# Mutating a nanobody against a LysR-type helix-turn-helix domain

A leucine in a loop, flanked by arginine-bearing helices, marks this site on an HTH lysR-type domain-containing protein from an Acidobacteriota bacterium. All structures and binding effects here are computed estimates that only experiments could confirm.

Target: MDLEVRHLRFVAEIADAGSMTKAGDRLLLTQSALSHQLRDIEGRFDTTFFLRVSRRLVLTAAGRRVLETARRVPAAA

Starting nanobody: QVQLQESGGGLVQAGGSLRLSCAKSGRGYITEAMGWFRQAPGKEREFVAAIVSLIDTINYADSVKGRFTILRDKGMNTAYLQMNSLEPEDTAVYYCAAVLRRPGSNRMRPFWGQGTQVTVSS

Backbone model:
Amino acid sequence: MDLEVRHLRFVAEIADAGSMTKAGDRLLLTQSALSHQLRDIEGRFDTTFFLRVSRRLVLTAAGRRVLETARRVPAAA
Amino acid sequence: QVQLQESGGGLVQAGGSLRLSCAKSGRGYITEAMGWFRQAPGKEREFVAAIVSLIDTINYADSVKGRFTILRDKGMNTAYLQMNSLEPEDTAVYYCAAVLRRPGSNRMRPFWGQGTQVTVSS
């Protein structure tokens, strides 16, 4: 299993959910665990993927590139 | 078709133990997470415990830490919830949940079981 692919998928799921609350529900994580893991991944990549604007998550340019990369993973037939 | 089937619920006296099982049937999905939620009458569904294989973590609600243990059976796509030191406040319908992904896709989907009743008498 490719650890980088798993991290890309994690970030992509947060983006698709649109909020930390919804992402946590979808991933079976508490909000605190989700935030901790996201911060860890952002630290590993030395970049920020999301900004909090009011109650919403907005992708940074780096976040958009990660999402594009994650979506290029071939779908299984 | 993916189906989640809970078993192991029932009536138990306070201080007792139960082990819930959740079996995932169906093929063609990768399990990224499996876990348990519960809903008591008149209350909102609440998180209990989950194994999140996607990021190698196990999480518990504060109310069950030290009393409940979530386990996963290797090679069988089964999750278990060992519930010890049960209290009347643990009475609820317990739902299995799984986060599944198809090979080659980055989209994860939640699936839910039908629920199993756990009743803890005083």

Numbering is sequential along each chain. Mutations are always in the binder, and each trial is made from, and compared with, the best design so far.

## L54R+I55E+R101G

Q: The starting binder has no reliable pose, so its contacts are unknown. What happens to binding with L54R+I55E+R101G, in CDR2 and CDR3?

A: Predicted binding deteriorates. Two hydrophobic side chains become charged and an arginine disappears, but no dependable structure shows which matters.

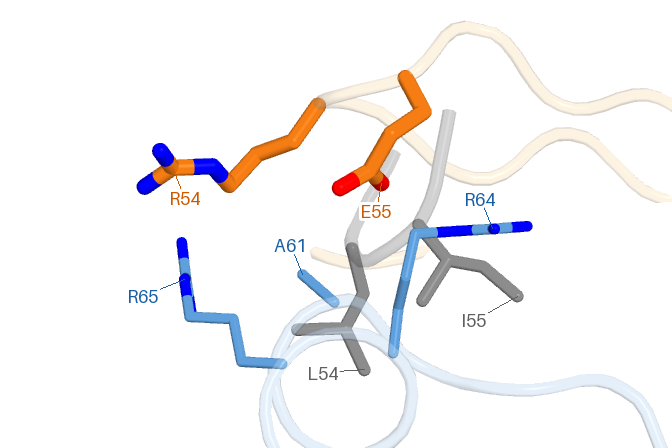
Overlay of L54R+I55E with target A61, R64 and R65; old side chains are gray, new ones orange and target residues blue. Each close-up shows one of several predicted models, with close polar atoms joined by dashes; the discussion ignores those that don't recur across predictions.

## G35Y+A50M+R101D

Q: What does G35Y+A50M+R101D, enlarging small CDR1 and CDR2 residues and reversing a CDR3 charge, do to affinity?

A: It lowers predicted affinity. The pose remains too uncertain to say why.

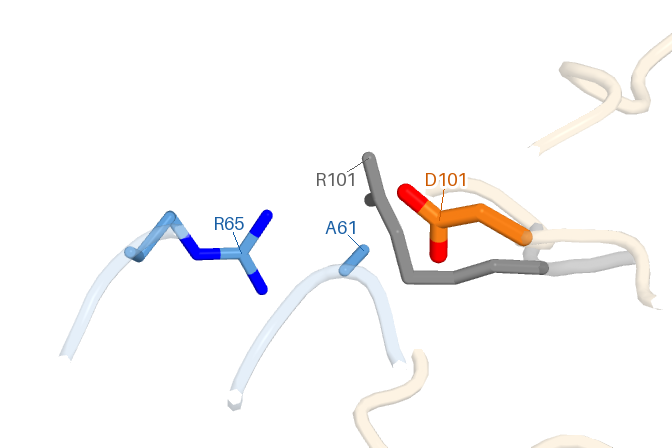
Overlay of R101D with target A61 and R65.

## M108T

Q: Would M108T, replacing a flexible CDR3 methionine with a short polar residue, be a gain or a loss?

A: A predicted loss. Methionine's reach or hydrophobicity may help, though no contacts can be assigned.

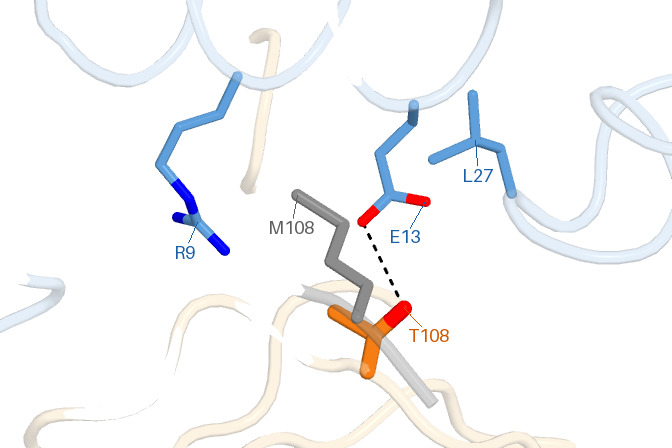
M108T with target R9, E13 and L27.

## L54I+P103Y+M108T

Q: Please excuse the basic question, but what does L54I+P103Y+M108T, in CDR2 and CDR3, do to affinity?

A: It reduces computed affinity. The two additions fail to rescue M108T or settle the pose.

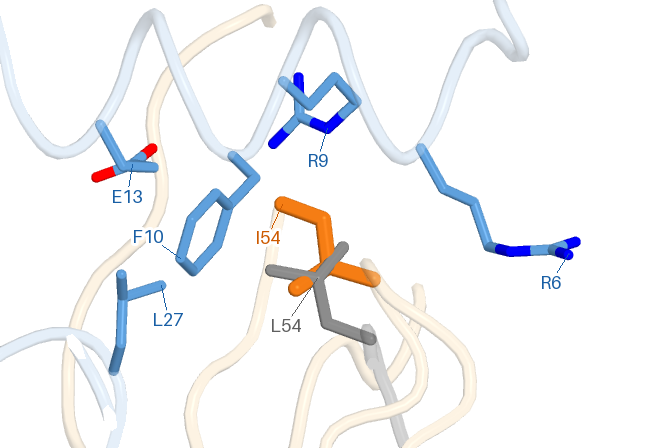
L54I with target R6, R9 and F10.

## A33P+A97L+N106H

Q: Is A33P+A97L+N106H, in CDR1 and CDR3, predicted to strengthen or weaken binding?

A: It is predicted to weaken it, with no trustworthy contacts to supply a reason.

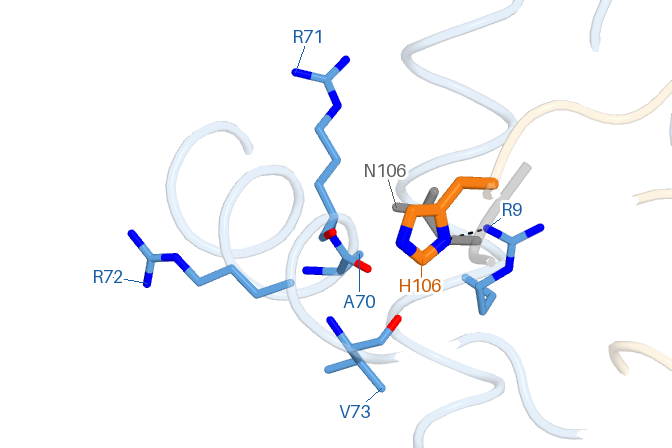
N106H with target R9, A70 and R71.

## T57V+S105G+N106H

Q: What happens to binding when CDR2 and CDR3 carry T57V+S105G+N106H?

A: Predicted binding improves, a defined pose emerges, and all three are kept. V57 rests against target Q37, the G105 backbone hydrogen-bonds to target R9, and H106 grazes target R9 and R71. Valine may improve packing while glycine frees the loop to turn, but their contributions cannot be separated.

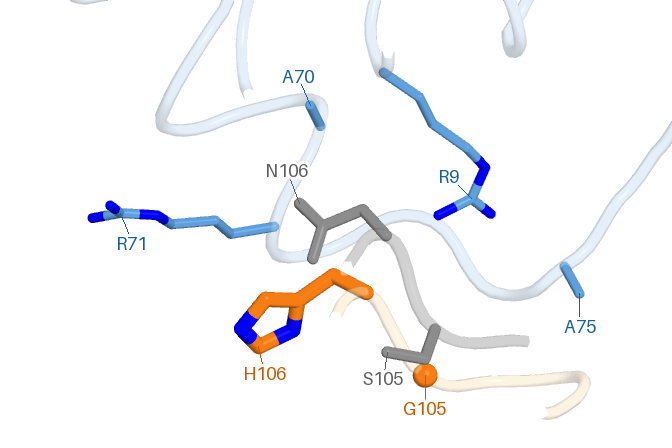
S105G+N106H with target R9, A70, R71 and A75.

## A97M

Q: A97, at the base of CDR3, only brushes target L28. What does A97M do to affinity?

A: It raises predicted affinity and is kept. Methionine packs against L28, probably filling space alanine cannot reach. Binder F47, I55 and N59 also gain packing on target L28, L29 and A33, respectively.

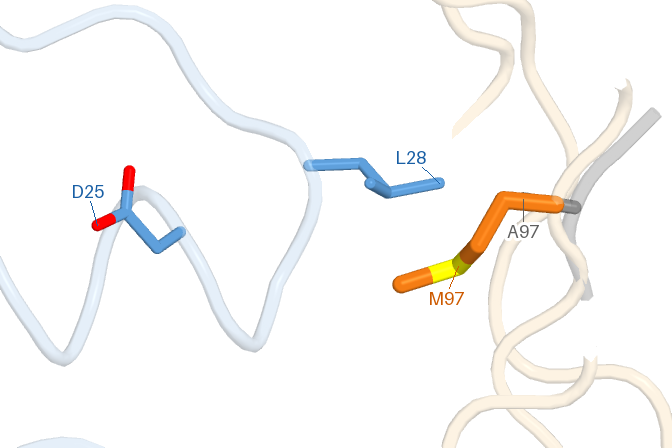
A97M with target D25 and L28.

## I55V

Q: In CDR2, I55 lies against target F10, L29 and Q37. Would I55V be a gain or a loss?

A: A predicted loss. Valine keeps those partners, but binder N59 leaves target A33, and binder H106 loses a hydrogen bond to the target's R71 backbone. The shorter side chain may shift how this design sits.

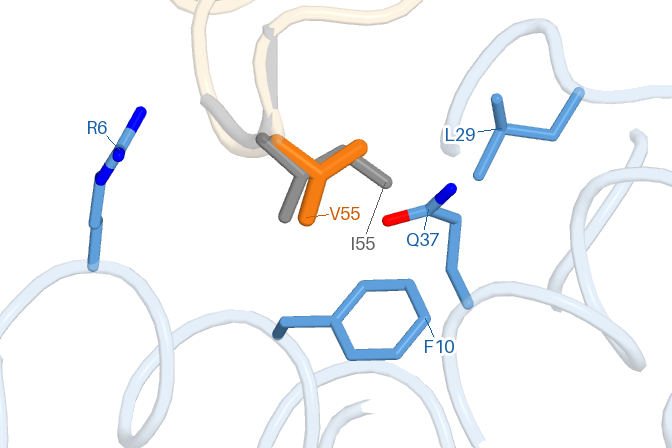
I55V with target F10, L29 and Q37.

## V52I

Q: V52 in CDR2 contacts target L28 and L29. Put simply, what does V52I do to affinity?

A: It reduces predicted affinity sharply, and the pose becomes unreliable. The fit against these leucines may leave no room for another carbon.

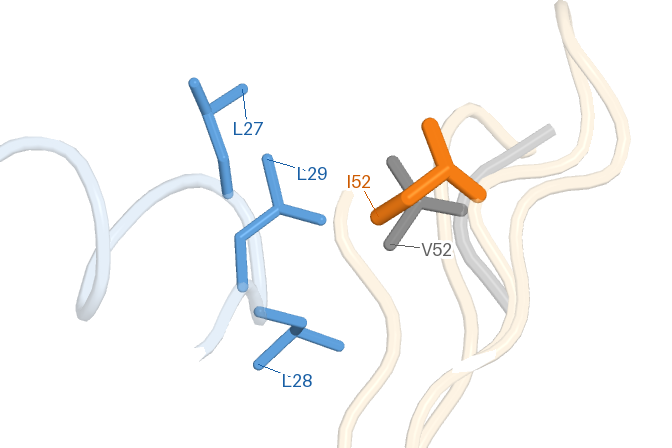
Overlay of V52I with target L27, L28 and L29.

## E32G+S53L+D56S

Q: CDR1's E32 grazes target R9; in CDR2, S53 grazes target R6 and D56 forms a salt bridge with it. Does E32G+S53L+D56S strengthen or weaken binding?

A: It is predicted to weaken it greatly, leaving no clear pose. Removing two acids beside target arginines is a plausible cause.

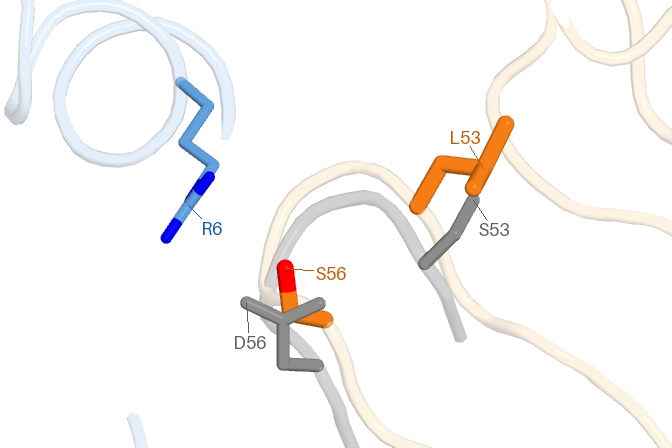
S53L+D56S with target R6.

## A33F+I55A+G104V

Q: Binder A33 meets target L28, I55 meets target F10, L29 and Q37, and G104 brushes target A75. What happens with A33F+I55A+G104V?

A: Predicted binding deteriorates severely, and the pose is uncertain. Phenylalanine could crowd L28, alanine could leave a gap, and valine could strain CDR3.

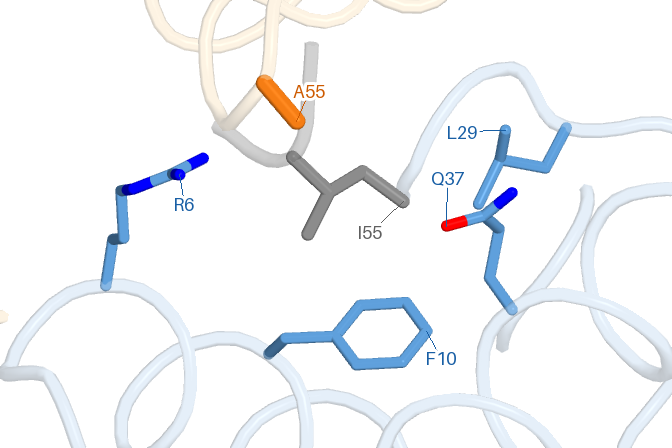
Overlay of I55A with target F10, L29 and Q37.

## P110T

Q: P110 in CDR3 makes no consistent target contact. What does P110T do to affinity?

A: It lowers predicted affinity greatly and unsettles the pose. Contacts do not explain this; proline's rigid ring may hold the loop in shape.

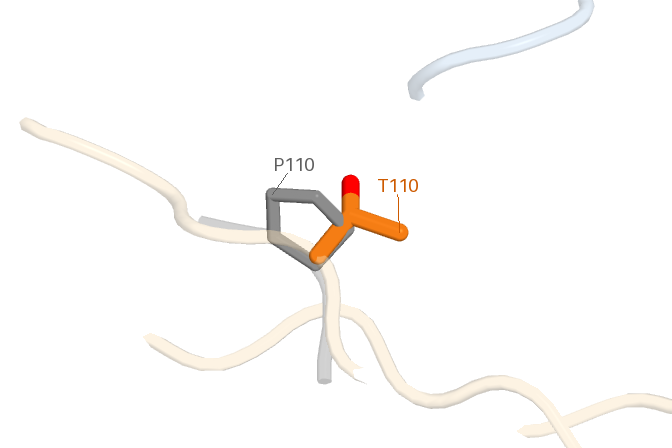
Close-up of binder mutation P110T.

## I55V+M97A+P103D

Q: I55 contacts target F10, L29 and Q37, M97 presses on target L28, and P103 skims target A75. Would I55V+M97A+P103D be a gain or a loss?

A: A predicted gain, and all three carry forward. V55 keeps F10 and Q37, A97 only brushes L28, D103 has no stable partner, and binder H106 loses target R71, so contacts do not explain the gain. Aspartate might suit the arginine-rich site from a distance, but it is not tested alone.

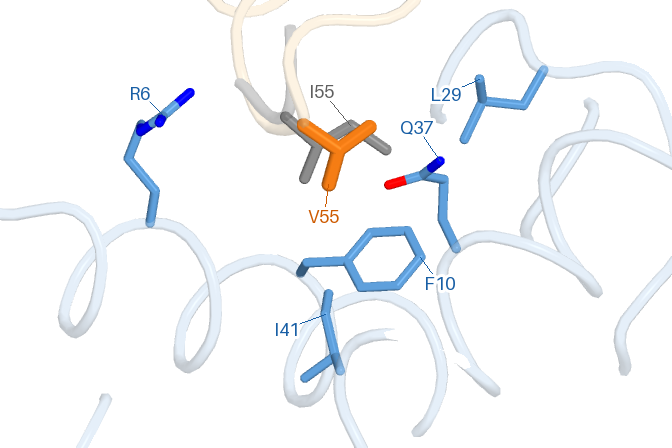
I55V with target F10, L29, Q37 and I41.

## A33M+G35P+N59T

Q: Binder A33 contacts target L28, which G35 grazes. CDR2's N59 hydrogen-bonds to the target backbone at L28 and T30. In plain terms, what does A33M+G35P+N59T do to affinity?

A: It reduces computed affinity drastically, with no dependable pose. Threonine may miss asparagine's hydrogen bonds, while methionine and proline could distort the pocket around L28.

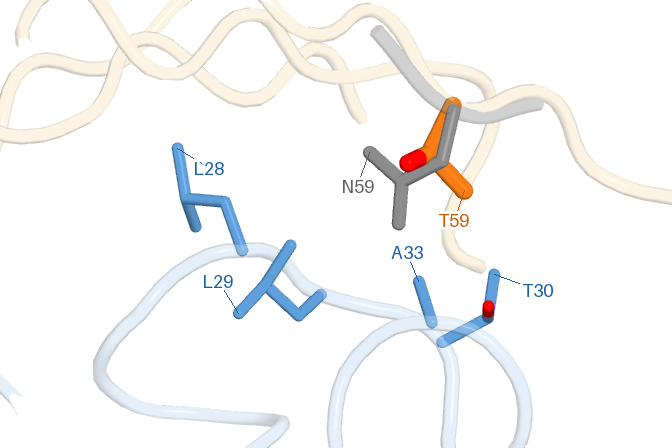
Overlay of N59T with target L28, L29, T30 and A33.

## I30T+V55I+M108L

Q: CDR1's I30 has no regular partner, V55 meets target F10 and Q37, and M108 lies along target R9 and E13. Does I30T+V55I+M108L strengthen or weaken binding?

A: It is predicted to weaken it. Binder T30 stays unengaged, I55 keeps both partners and H106 gains target R71, but L108 loses R9. As with M108T, shorter reach may be responsible.

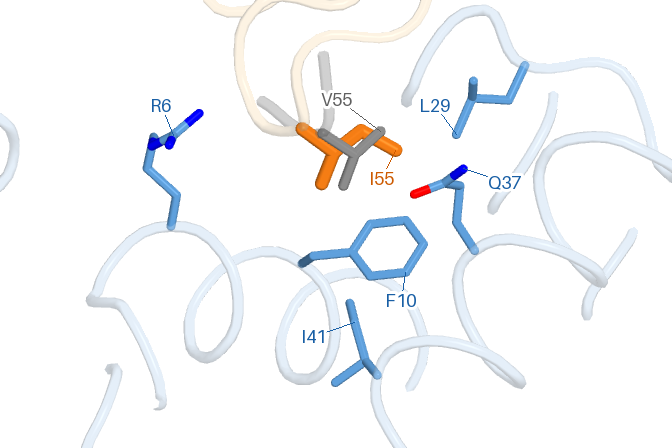
V55I with target F10, L29 and Q37.

## I30M+G35L+N59V

Q: Binder I30 is unengaged, G35 skims target L28, and N59 hydrogen-bonds to the target loop. What happens with I30M+G35L+N59V?

A: Predicted binding deteriorates steeply, and no clear pose survives. Valine cannot form side-chain hydrogen bonds, and leucine may crowd L28; either could contribute.

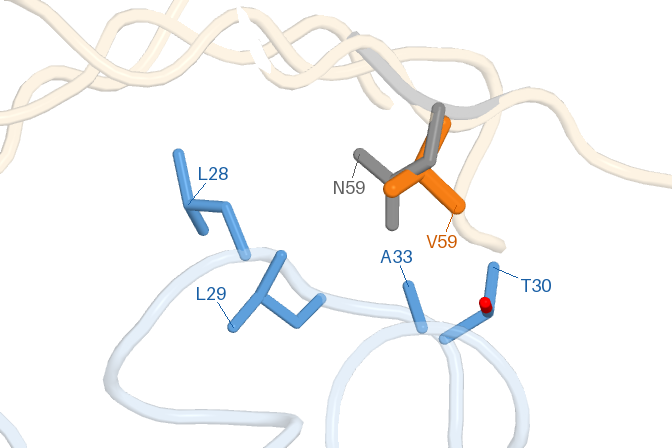
Overlay of N59V with target L28, L29, T30 and A33.

## S53L

Q: S53 in CDR2 lightly touches target R6. What does S53L do to affinity?

A: Nothing meaningful; predicted affinity holds steady, and serine stays. L53 hydrogen-bonds to R6 through its backbone, which needs no particular side chain. This tolerance suggests that the earlier E32G+S53L+D56S loss comes from removing one or both acids.

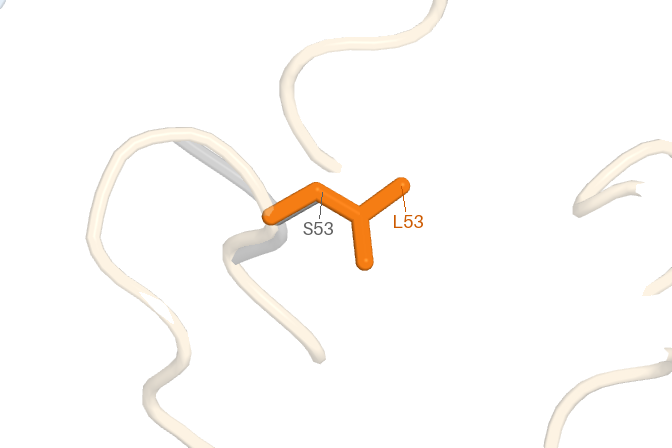
Close-up of binder mutation S53L.

## V55L+A97L+R101K

Q: V55 contacts target F10 and Q37, A97 brushes target L28, and R101 lies against target R9 despite their like charges. Would V55L+A97L+R101K be a gain or a loss?

A: A large predicted loss, with the pose unresolved. Each residue keeps its chemical class, so shape probably matters: the leucines may fit poorly, and lysine lacks arginine's flat, stackable tip.

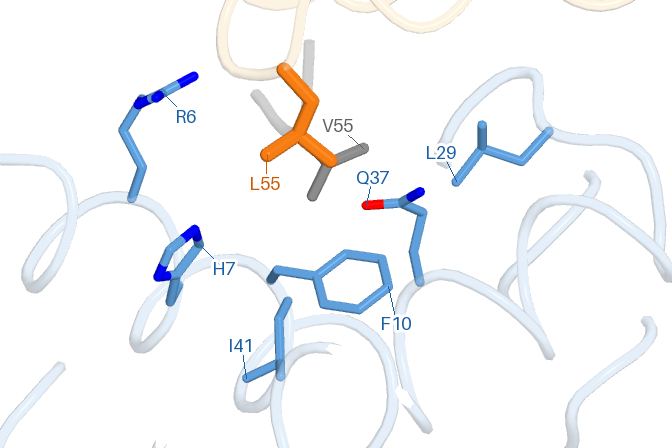
Overlay of V55L with target F10, L29 and Q37.

## V55I+H106P+P110E

Q: V55 meets target F10 and Q37, H106 rests on target P74, and P110 has no lasting contact. Simply put, what does V55I+H106P+P110E do to affinity?

A: It reduces predicted affinity greatly. I55 keeps both partners, P106 disengages, and E110 grazes target D25 and R26. Binder F47 and V52 lose target L28, and V57 loses target L29. A reshaped CDR3 may displace the binder, consistent with P110T.

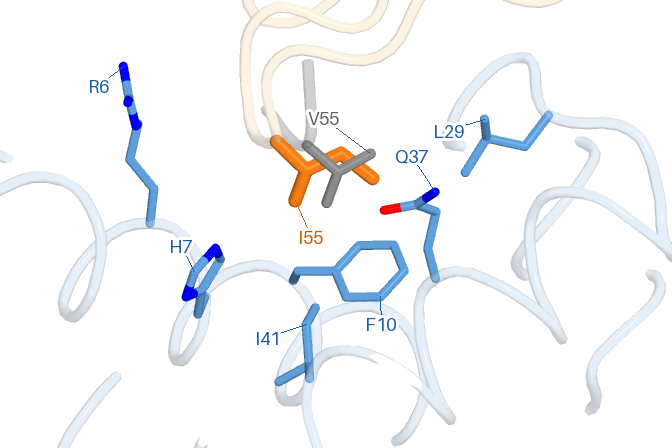
V55I with target F10, L29 and Q37.

## The resulting design

The best design overall carries I55V+T57V+P103D+S105G+N106H. It is predicted to bind far better than the start, with moderate confidence in its interface.

Sequence: QVQLQESGGGLVQAGGSLRLSCAKSGRGYITEAMGWFRQAPGKEREFVAAIVSLVDVINYADSVKGRFTILRDKGMNTAYLQMNSLEPEDTAVYYCAAVLRRDGGHRMRPFWGQGTQVTVSS

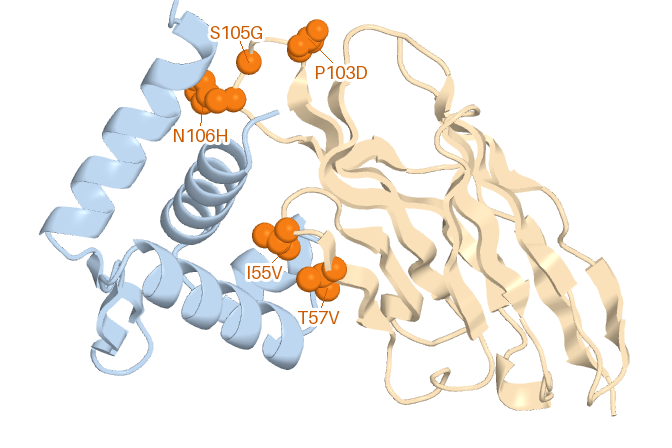
The whole complex, with the target pale blue, the binder pale orange and side chains that differ from the start as orange spheres.

## What this target wants

The predictions favor a snug hydrophobic pocket for the target's loop leucine, L28, built from binder A33, F37, F47, A50, V52 and V99. Alongside it, binder N59 supplies an amide that hydrogen-bonds to the loop's backbone. Aliphatic residues at binder positions 54, 55 and 57 cover target F10, L29 and Q37; whether valine or isoleucine suits 55 appears to depend on the other mutations.

Around target R6, R9 and E13, the predictions favor keeping the binder's acidic E32 and D56, its R101 and its long M108, though only M108 is tested alone. Binder H106 extends the interface to target P74.

They argue against enlarging binder V52 or replacing P110, even though that proline has no regular target partner. With less certainty, because the mutations come in groups, they also discourage bulk at binder positions 33 and 35 and the loss of N59's hydrogen bonds.